# An antibody Fv against a PIN domain-containing protein

The binder covered a mostly helical surface of its target, a PIN domain-containing protein from Verrucomicrobiota. Together with the adjoining loops and a little strand, the helices presented a mixture of aromatic, aliphatic and charged side chains. All structures and binding effects described here were computed, and none was measured.

Target sequence: MVCVIDTNVLLSGLRSRQGASFQLIEHASRGRLVPVVTVPLVLEYEDVLSRPGLLPHLTASDIRGFIDWWVSMAQVHAIHLLWRPHLPDPKDDMMLEAALAAGSCTIVTFNLRHFRGSRSLGITAITPQTCLQKILHRL

Starting antibody Fv: VH: EVQLVESGGGLVKPGGSLKLSCAASGFTFSSKVYSWVRQTPEKRLEWVAMILVFLGEEYYPDSVKGRFTISRDNAKNTLYLQMSSLRSEDTAMYYCARYKSGGTLAYWGQGTLVTVSA VL: DIQMTQSPASQSASLGESVTITCLASQTVNDKLAWYQQKPGKSPQLLIYAADKLYDGVPSRFSGSGSGTKFSFKISSLQAEDFVSYYCQQYKAIPGTFGGGTKLEIK

This is the structural model for those sequences.
């Protein structure tokens, strides 16, 4: 399954092994989930995941190692568009831009309503739980 | 100047144990992803262990699961492979290897030979 | 596990010729395919990653192509030092599996 992963989904999965977000991250190691990233999105991941107190069990080196590994598993796309979607949250624009660069793939997020307008661009948003159910159904 | 140097190989009887070490230098050890890869006498390359510390996950193929353990010591810049219940089919040259950022295994040590025979 | 079938197992060729080696994956690996060279008595050396990207310092006579399940590795204008062994590896999924290898021999 090819998808753009919201930063907060990665954060949730790294904070707790008990949930859909962690299982999705682990499914990337099995090749069942193929992340989509761009340079802006990777920089957002580094900024958010490195904030003090969010991941107290991981060192800065562990977080860099995670991001390096995530990028190694991902499809990496360049941003060529000057036009930007105007979503209320600027980080949501980065995820929409990444999904467009990949040919309109799925966005995995907790914040479905932030992406209601993206369906006109051929882009669907789903929760981590829904994404996990789709992966497990194919098994 | 990236260097990975394996040590701890040798001759061991079936059922025995060995602990391999991989000393790293020339880069920040703790920020990288590592694997152990072995090459059999038939020249087949086989992945045998990987650690993803940020997930708390260790990965092993079924052929070594339960017998091999990968670990690291960041203070010593050293990766380890603890091998137990060794079998003749574990005879191989053992390499430690480091992932290139955004890619795959780009940096390899020289290897250490493990021979399992009676 | 994703199985990698590499062919041929051995190949004879002359200096200045071109050769092509193939790898087939049992399921899609997208572009997560690498090619390695191994000289006798040495560890493997990365030549190509992401199916078609040359690793730093690799001569341009080496090239890779393909995606999904079928991949090719080509050496153009063979040099004397190229008559060694080559391996493919998928790294889409753990375990990152290797092809069986190809030994390239001079005629």
């Amino acid at each position: 399954m090819v998808c753009v992963i919201d930063t907060n989904v990665l954060l949730s999965g790294l904070r707790s092994r008990q949930g859909a977000s962690f299982q999705l991250i682990e499914h990337a190691s099995r090749g069942r989930l193929v992340p989509v990233v761009t340079v802006p999105l990777v920089l957002e991941y580094e900024d958010v995941l490195s904030r003090p107190g969010l991941l107290p069990h991981l060192t800065a080196s562990d977080i860099r190692g995670f991001i390096d590994w995530w990028v190694s598993m991902a499809q990496v796309h360049a941003i060529h568009l000057l036009w930007r979607p105007h979503l209320p949250d600027p980080k949501d624009d980065m995820m929409l831009e990444a999904a467009l660069a990949a040919g309109s793939c799925t966005i995995v997020t907790f914040n479905l309503r932030h992406f209601r307008g993206s369906r006109s661009l051929g882009i669907t948003a789903i929760t981590p739980q829904t994404c996990l159910q789709k992966i497990l159904h194919r098994l | 100047e990236v260097q990975l140097v394996e040590s701890g190989g040798g001759l061991v009887k079936p059922g025995g144990s060995l602990k391999l070490s991989c000393a790293a230098s020339g880069f920040t050890f703790s920020s990288k992803v590592y694997s152990w890869v072995r090459q059999t006498p038939e020249k087949r390359l086989e992945w045998v262990a990987m650690i993803l510390v940020f997930l708390g996950e260790e990965y092993y193929p079924d052929s070594v699961k339960g017998r091999f353990t990968i670990s690291r010591d960041n203070a010593k810049n050293t990766l380890y492979l603890q091998m137990s219940s060794l079998r003749s089919e574990d005879t191989a040259m053992y390499y430690c290897a480091r992932y290139k950022s955004g890619g795959t295994l780009a940096y390899w040590g020289q290897g250490t030979l493990v021979t399992v025979s009676a | 596990d994703i199985q990698m079938t590499q062919s041929p197992a051995s190949q004879s060729a002359s200096l200045g010729e071109s050769v092509t080696i193939t790898c087939l994956a049992s399921q899609t690996v997208n572009d997560k395919l690498a090619w390695y060279q191994q000289k006798p008595g040495k560890s493997p050396q990365l030549l190509i990653y992401a199916a078609d990207k040359l690793y730093d310092g690799v001569p341009s006579r080496f090239s890779g192509s393909g995606s999904g399940t079928k991949f090719s590795f080509k050496i153009s204008s063979l040099q004397a030092e190229d008559f060694v062994s080559y391996y493919c590896q998928q790294y889409k999924a753990i375990p990152g599996t290797f092809g069986g290898g190809t030994k390239l021999e001079i005629k």

Residues are numbered sequentially along each chain, without an antibody numbering scheme. Each mutant was built on the running best and compared with it.

## CDR-H2 and the margins of the site

In the starting model, heavy-chain CDR-H2 covered the target's hydrophobic residues. Heavy-chain L52 and F54 both rested against target W69, and F54 also reached G65 and F66.

The mutant carrying heavy-chain V53T and E57R, both in CDR-H2, was predicted to lose a great deal of affinity. No reliable binding arrangement emerged for it. V53 had only grazed target D62, whereas E57 had formed a salt bridge with target R17 and leaned on F22. An arginine facing R17 would turn attraction into repulsion, a plausible cause, although this mutant could not separate the two mutations.

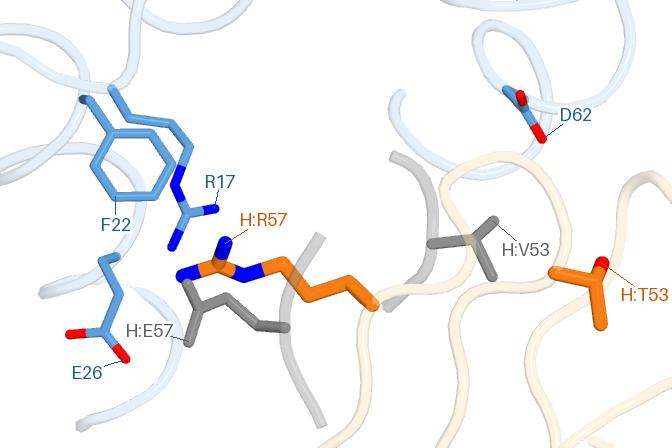
Heavy-chain E57R and V53T laid onto the earlier design's pose near target R17, F22, E26 and D62, with old side chains gray, new ones orange and target residues blue. In every panel, a dashed line is a polar contact in that particular model; only those that persist from model to model count as bonds in the text.

When heavy-chain G103Y in CDR-H3 and light-chain N30M in CDR-L1 were introduced, predicted binding held about steady. The tyrosine brushed target S72 as lightly as the glycine had. The methionine settled against target V34 and Q75, where the asparagine had hardly reached V34. Smaller gains appeared elsewhere, but heavy-chain L55 lost contact with target F22 and W69, so the changes may have cancelled. The starting design remained the running best.

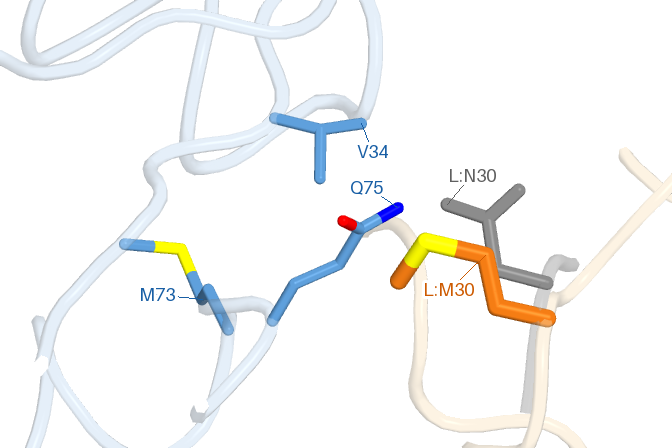
Light-chain N30M with target V34, M73 and Q75.

Heavy-chain L55F in CDR-H2, with S101L in CDR-H3, produced far weaker predicted binding. The complex could no longer be modelled with confidence. L55 had lain against target F22, I25 and W69 while its backbone hydrogen-bonded to R17, and S101 had touched target D68. Phenylalanine might have been too bulky for the leucine's place, and leucine offers nothing polar to an aspartate, but either could have been responsible.

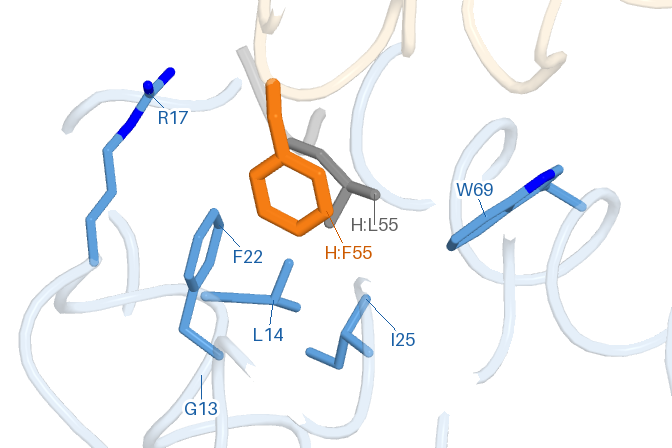
Heavy-chain L55F among target L14, R17, F22, I25 and W69.

## CDR-L3 and CDR-H1

Following light-chain A93G in CDR-L3, the complex was predicted to be less stable. The alanine had rested against target R30, while the glycine only skimmed S29, R30 and G31. Removing a methyl group takes away contact surface and frees the backbone, and either effect could have mattered in this setting. The alanine stayed.

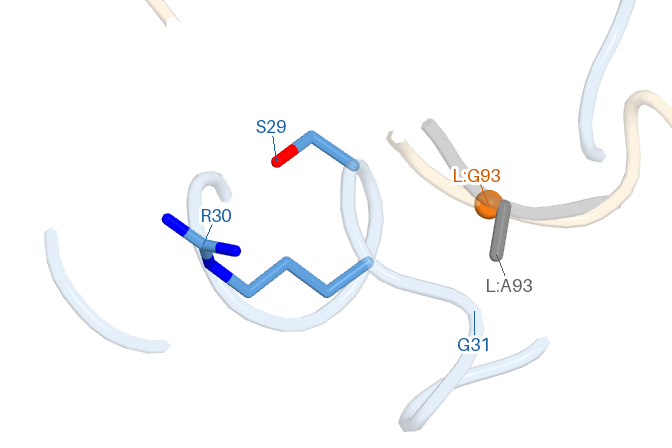
Light-chain A93G beside target S29, R30 and G31.

The mutant combining heavy-chain V53T with light-chain K92F in CDR-L3 was predicted to gain affinity. K92 had lain against target G31, and the phenylalanine kept that contact while extending to V34. An aromatic ring suits the exposed backbone of a glycine and the nonpolar side chain of a valine. T53 made no lasting contact with the target, so the ring was the likelier contributor, though it was not tested alone.

Elsewhere, heavy-chain S31 gained hydrogen bonds to target S61 and the D62 backbone, and heavy-chain E57 reached E26, while heavy-chain L55 drew away from F22, I25 and W69. Both mutations entered the running best. Since T53 was tolerated here, suspicion for the first mutant's loss fell more heavily on E57R.

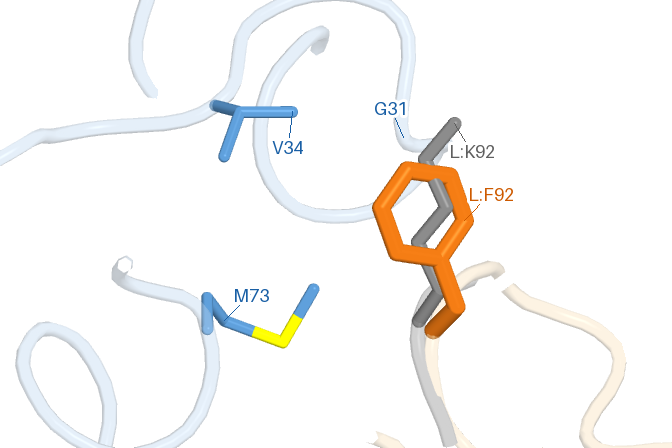
Light-chain K92F with target G31, V34 and M73.

With heavy-chain S31G in CDR-H1 and G56N in CDR-H2, the models indicated tighter binding. S31 had hydrogen-bonded to target S61 and D62, whereas the glycine kept just a bond from its backbone to D62. N56 grazed target R17, where G56 had made no persistent contact. Heavy-chain S30 gained a backbone hydrogen bond to target S61, and heavy-chain L55 and S101 came back against W69 and D68, respectively. The smaller residue at 31 may have let CDR-H1 sit more snugly, but the credit belonged to the pair, and both were carried forward.

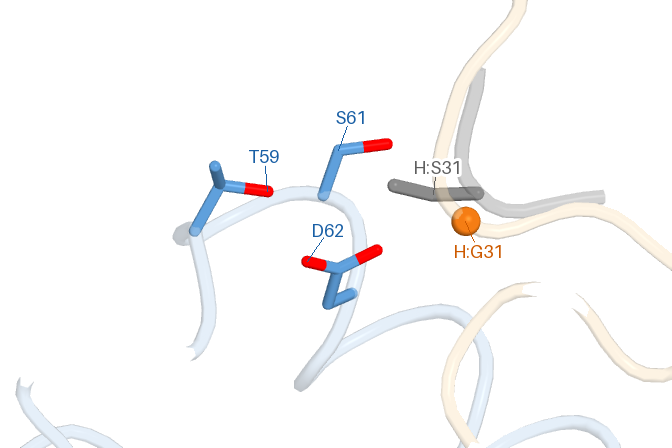
Heavy-chain S31G beside target T59, S61 and D62.

Light-chain I94V in CDR-L3 produced tighter predicted binding on its own. Both isoleucine and valine formed a backbone-to-backbone hydrogen bond with target S29, but the valine also nestled against R30. Valine keeps isoleucine's branched shape with one carbon fewer, which perhaps allowed a closer approach to the arginine. This mutant became the running best.

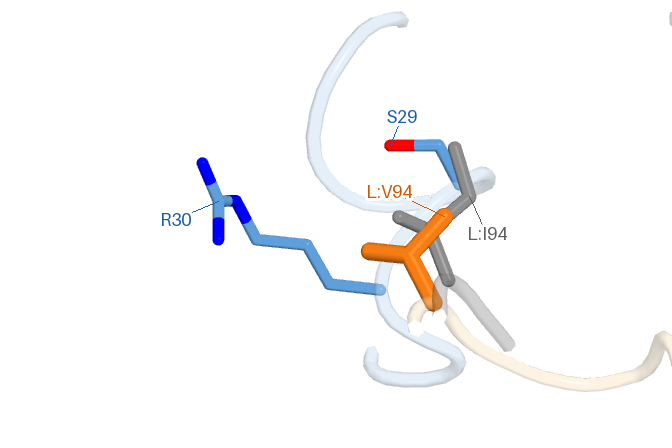
Light-chain I94V with target S29 and R30.

Following heavy-chain T104E in CDR-H3 together with light-chain A93G, the modelled complex was about equally stable. Neither threonine nor glutamate at 104 engaged the target. G93 again traded the alanine's contact with target R30 for glancing ones along S29 to G31, this time without an evident cost. The new light-chain neighbours F92 and V94 may have cushioned the loss, or E104 may have compensated indirectly; the contacts did not settle it. Neither mutation was kept.

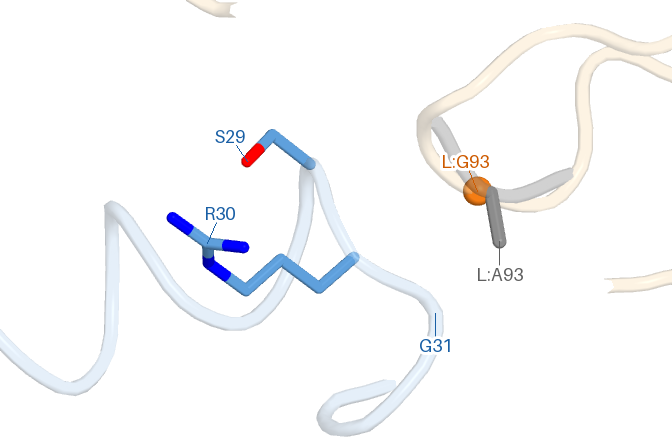
Light-chain A93G next to target S29, R30 and G31.

The heavy-chain S30E mutant, altered in CDR-H1, was predicted to keep roughly the affinity of the running best. The serine's backbone hydrogen bond to target S61 disappeared, and the glutamate only brushed T59, S61 and D62. That bond thus seemed dispensable, and an acid near D62 brought no clear penalty, perhaps because it could point into solvent. S30 was retained.

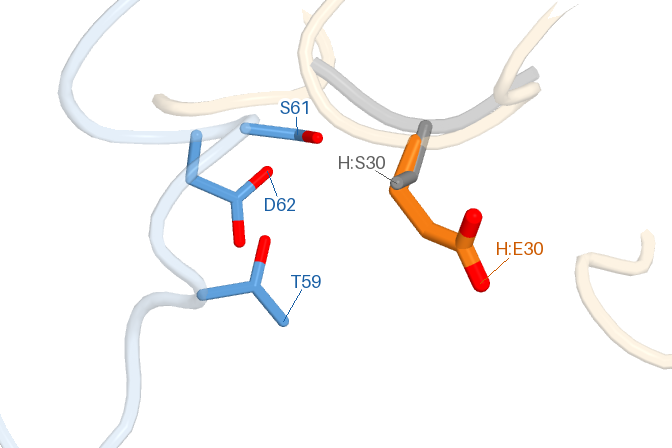
Heavy-chain S30E near target T59, S61 and D62.

## The heavy-chain loops and their light-chain partners

Introducing heavy-chain Y34L in CDR-H1 and S101A in CDR-H3 loosened predicted binding. Position 34 had no sustained target contact with either side chain, and A101 lay more firmly against target D68 than S101 now did. Heavy-chain S30 exchanged its bond to target S61 for bonds to T59 and D62, heavy-chain E57 left E26, and light-chain V94 slid from R30 to S29. Y34 might have supported the loops from behind, or the serine hydroxyl might have suited the aspartate's surroundings, but the contacts gave no clear answer. Both mutations were dropped.

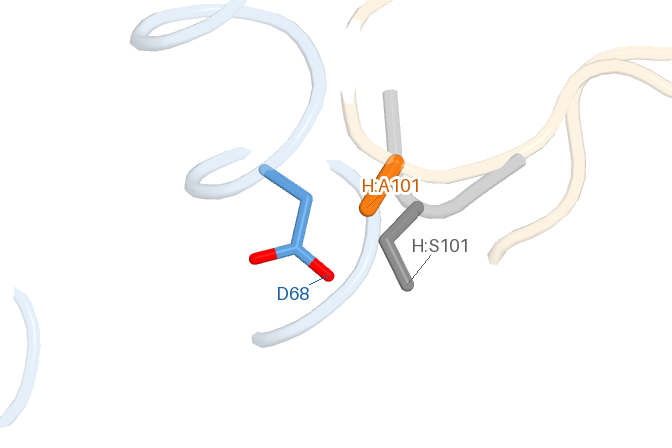
Heavy-chain S101A with target D68.

Heavy-chain E57R paired with light-chain F92M produced weaker predicted binding. E57 had bridged to target R17 while sitting close to the like-charged E26. The arginine reversed this, bridging to E26 but lying near the positive R17 and R30, and it still touched F22. M92 only skimmed the target around G31 and V34, where the ring had sat firmly, and heavy-chain L55 lost W69. Both the charge reversal and the missing ring were plausible causes, and the running best stood.

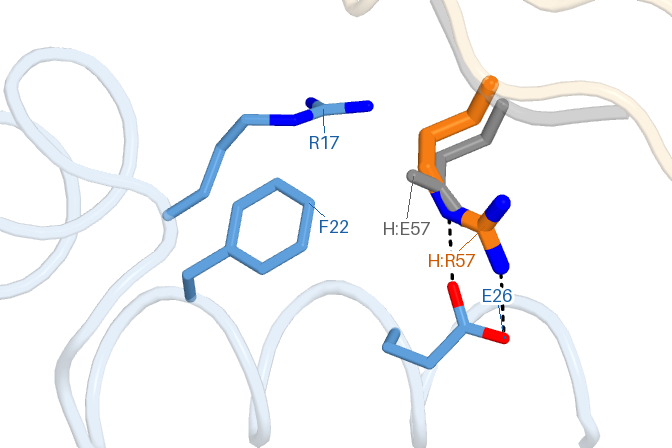
Heavy-chain E57R among target R17, F22 and E26.

Following heavy-chain L55P alone, the complex was predicted to be far less stable. No dependable placement on the target was found. In the running best, the leucine lay against target I25 and W69 and its backbone bonded to R17. Proline has a short ring, lacks an amide hydrogen and restricts the backbone, so it probably disturbed both the hydrophobic fit and the shape of CDR-H2. L55 was kept.

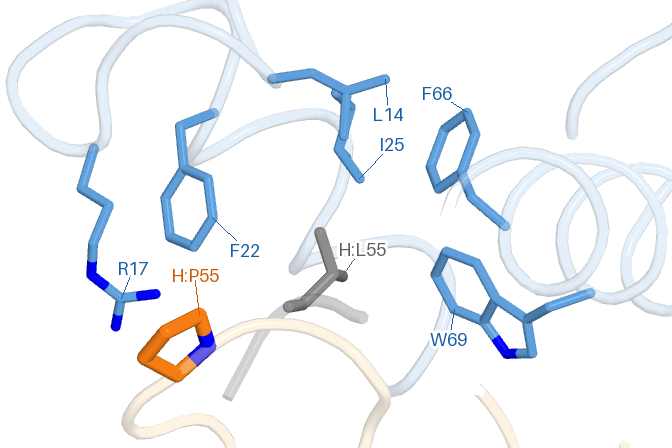
Heavy-chain L55P laid onto the earlier design's pose, with target L14, R17, F22, I25, F66 and W69.

The heavy-chain L105F mutant was expected to bind about as well as the running best. This CDR-H3 position stayed clear of the target with either residue, so the added ring apparently had nothing to gain there. It was not adopted.

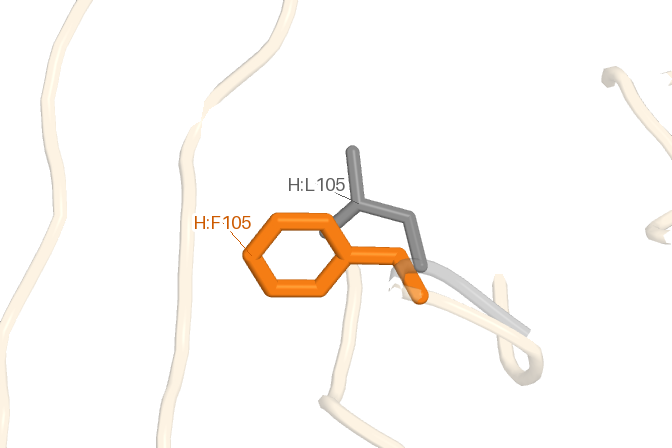
Heavy-chain L105F, with no target residue close enough to be drawn.

When heavy-chain L55F was introduced with light-chain Y91D in CDR-L3, predicted binding became much looser. F55 kept the backbone bond to target R17 and lay against L14, F22 and I25, but no longer against W69. Y91 had brushed target S72 and M73, and the aspartate lost even that. The whole binder shifted: heavy-chain E57 and Y59 lost their contact and hydrogen bond, respectively, with target E26, and light-chain K32 lost its bond to the A74 backbone. The larger ring may have displaced CDR-H2, or the new charge may have unsettled CDR-L3. Neither was carried forward.

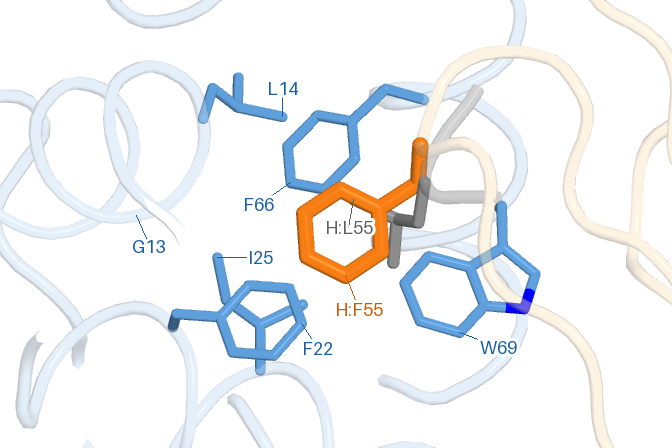
Heavy-chain L55F among target L14, F22, I25, F66 and W69.

Heavy-chain Y59I in CDR-H2 and light-chain K32I in CDR-L1 together produced far weaker predicted binding. Y59 had hydrogen-bonded to target E26 and S29 and leaned on R30. K32 had bonded to the backbone of target S72 and A74 while lying along M73. Neither isoleucine maintained any contact, and light-chain V94 also lost R30. Isoleucine lacks the reach and polar tip of both original residues, which probably explained the loss, although their separate shares were unknown.

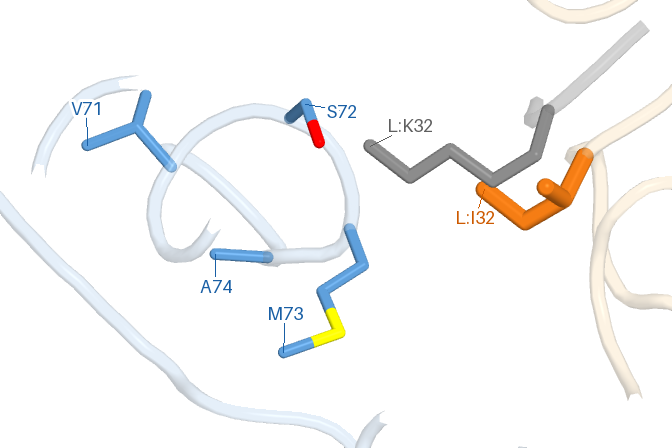
Light-chain K32I near target V71, S72, M73 and A74.

## The whole interface

The best design overall carried heavy-chain S31G, V53T and G56N with light-chain K92F and I94V. It was predicted to bind far better than the starting design, and its interface was modelled with confidence.

Final design: VH: EVQLVESGGGLVKPGGSLKLSCAASGFTFSGKVYSWVRQTPEKRLEWVAMILTFLNEEYYPDSVKGRFTISRDNAKNTLYLQMSSLRSEDTAMYYCARYKSGGTLAYWGQGTLVTVSA VL: DIQMTQSPASQSASLGESVTITCLASQTVNDKLAWYQQKPGKSPQLLIYAADKLYDGVPSRFSGSGSGTKFSFKISSLQAEDFVSYYCQQYFAVPGTFGGGTKLEIK

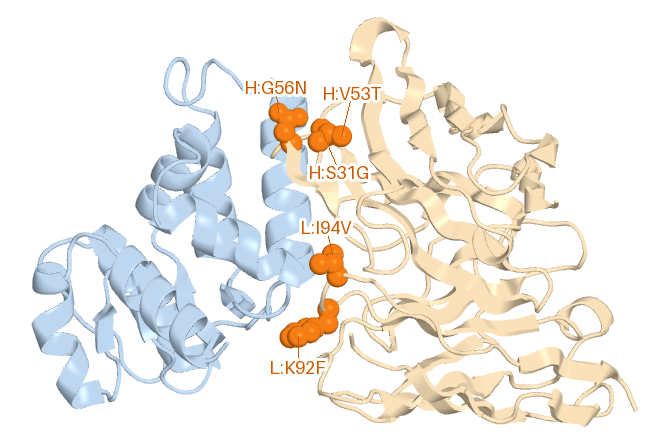
The whole final complex, with the target pale blue, the binder pale orange and side chains that differ from the start as orange spheres.

The predictions favored a hydrophobic CDR-H2 over target I25, F66 and W69, supplied by heavy-chain L52, F54 and L55, although only L55 was varied. Around it they favored long polar side chains: an acid at heavy-chain 57 for target R17, tyrosine at heavy-chain 59 for E26 and S29, and lysine at light-chain 32 for the backbone of S72 and A74.

Along target S29 to V34, the preferred light-chain residues were an aromatic at 92, alanine at 93 (though glycine was tolerated in one setting) and a compact valine at 94. Near target S61 and D62, glycine at heavy-chain 31 did well in company with N56, while heavy-chain 30 accepted serine or glutamate. Extra bulk at heavy-chain 103 or 105 brought no evident benefit.

The clearest thing to avoid was proline at heavy-chain 55. On the evidence of paired mutations, the predictions also disfavored phenylalanine there, arginine at heavy-chain 57, and short nonpolar replacements for heavy-chain Y59 and light-chain K32.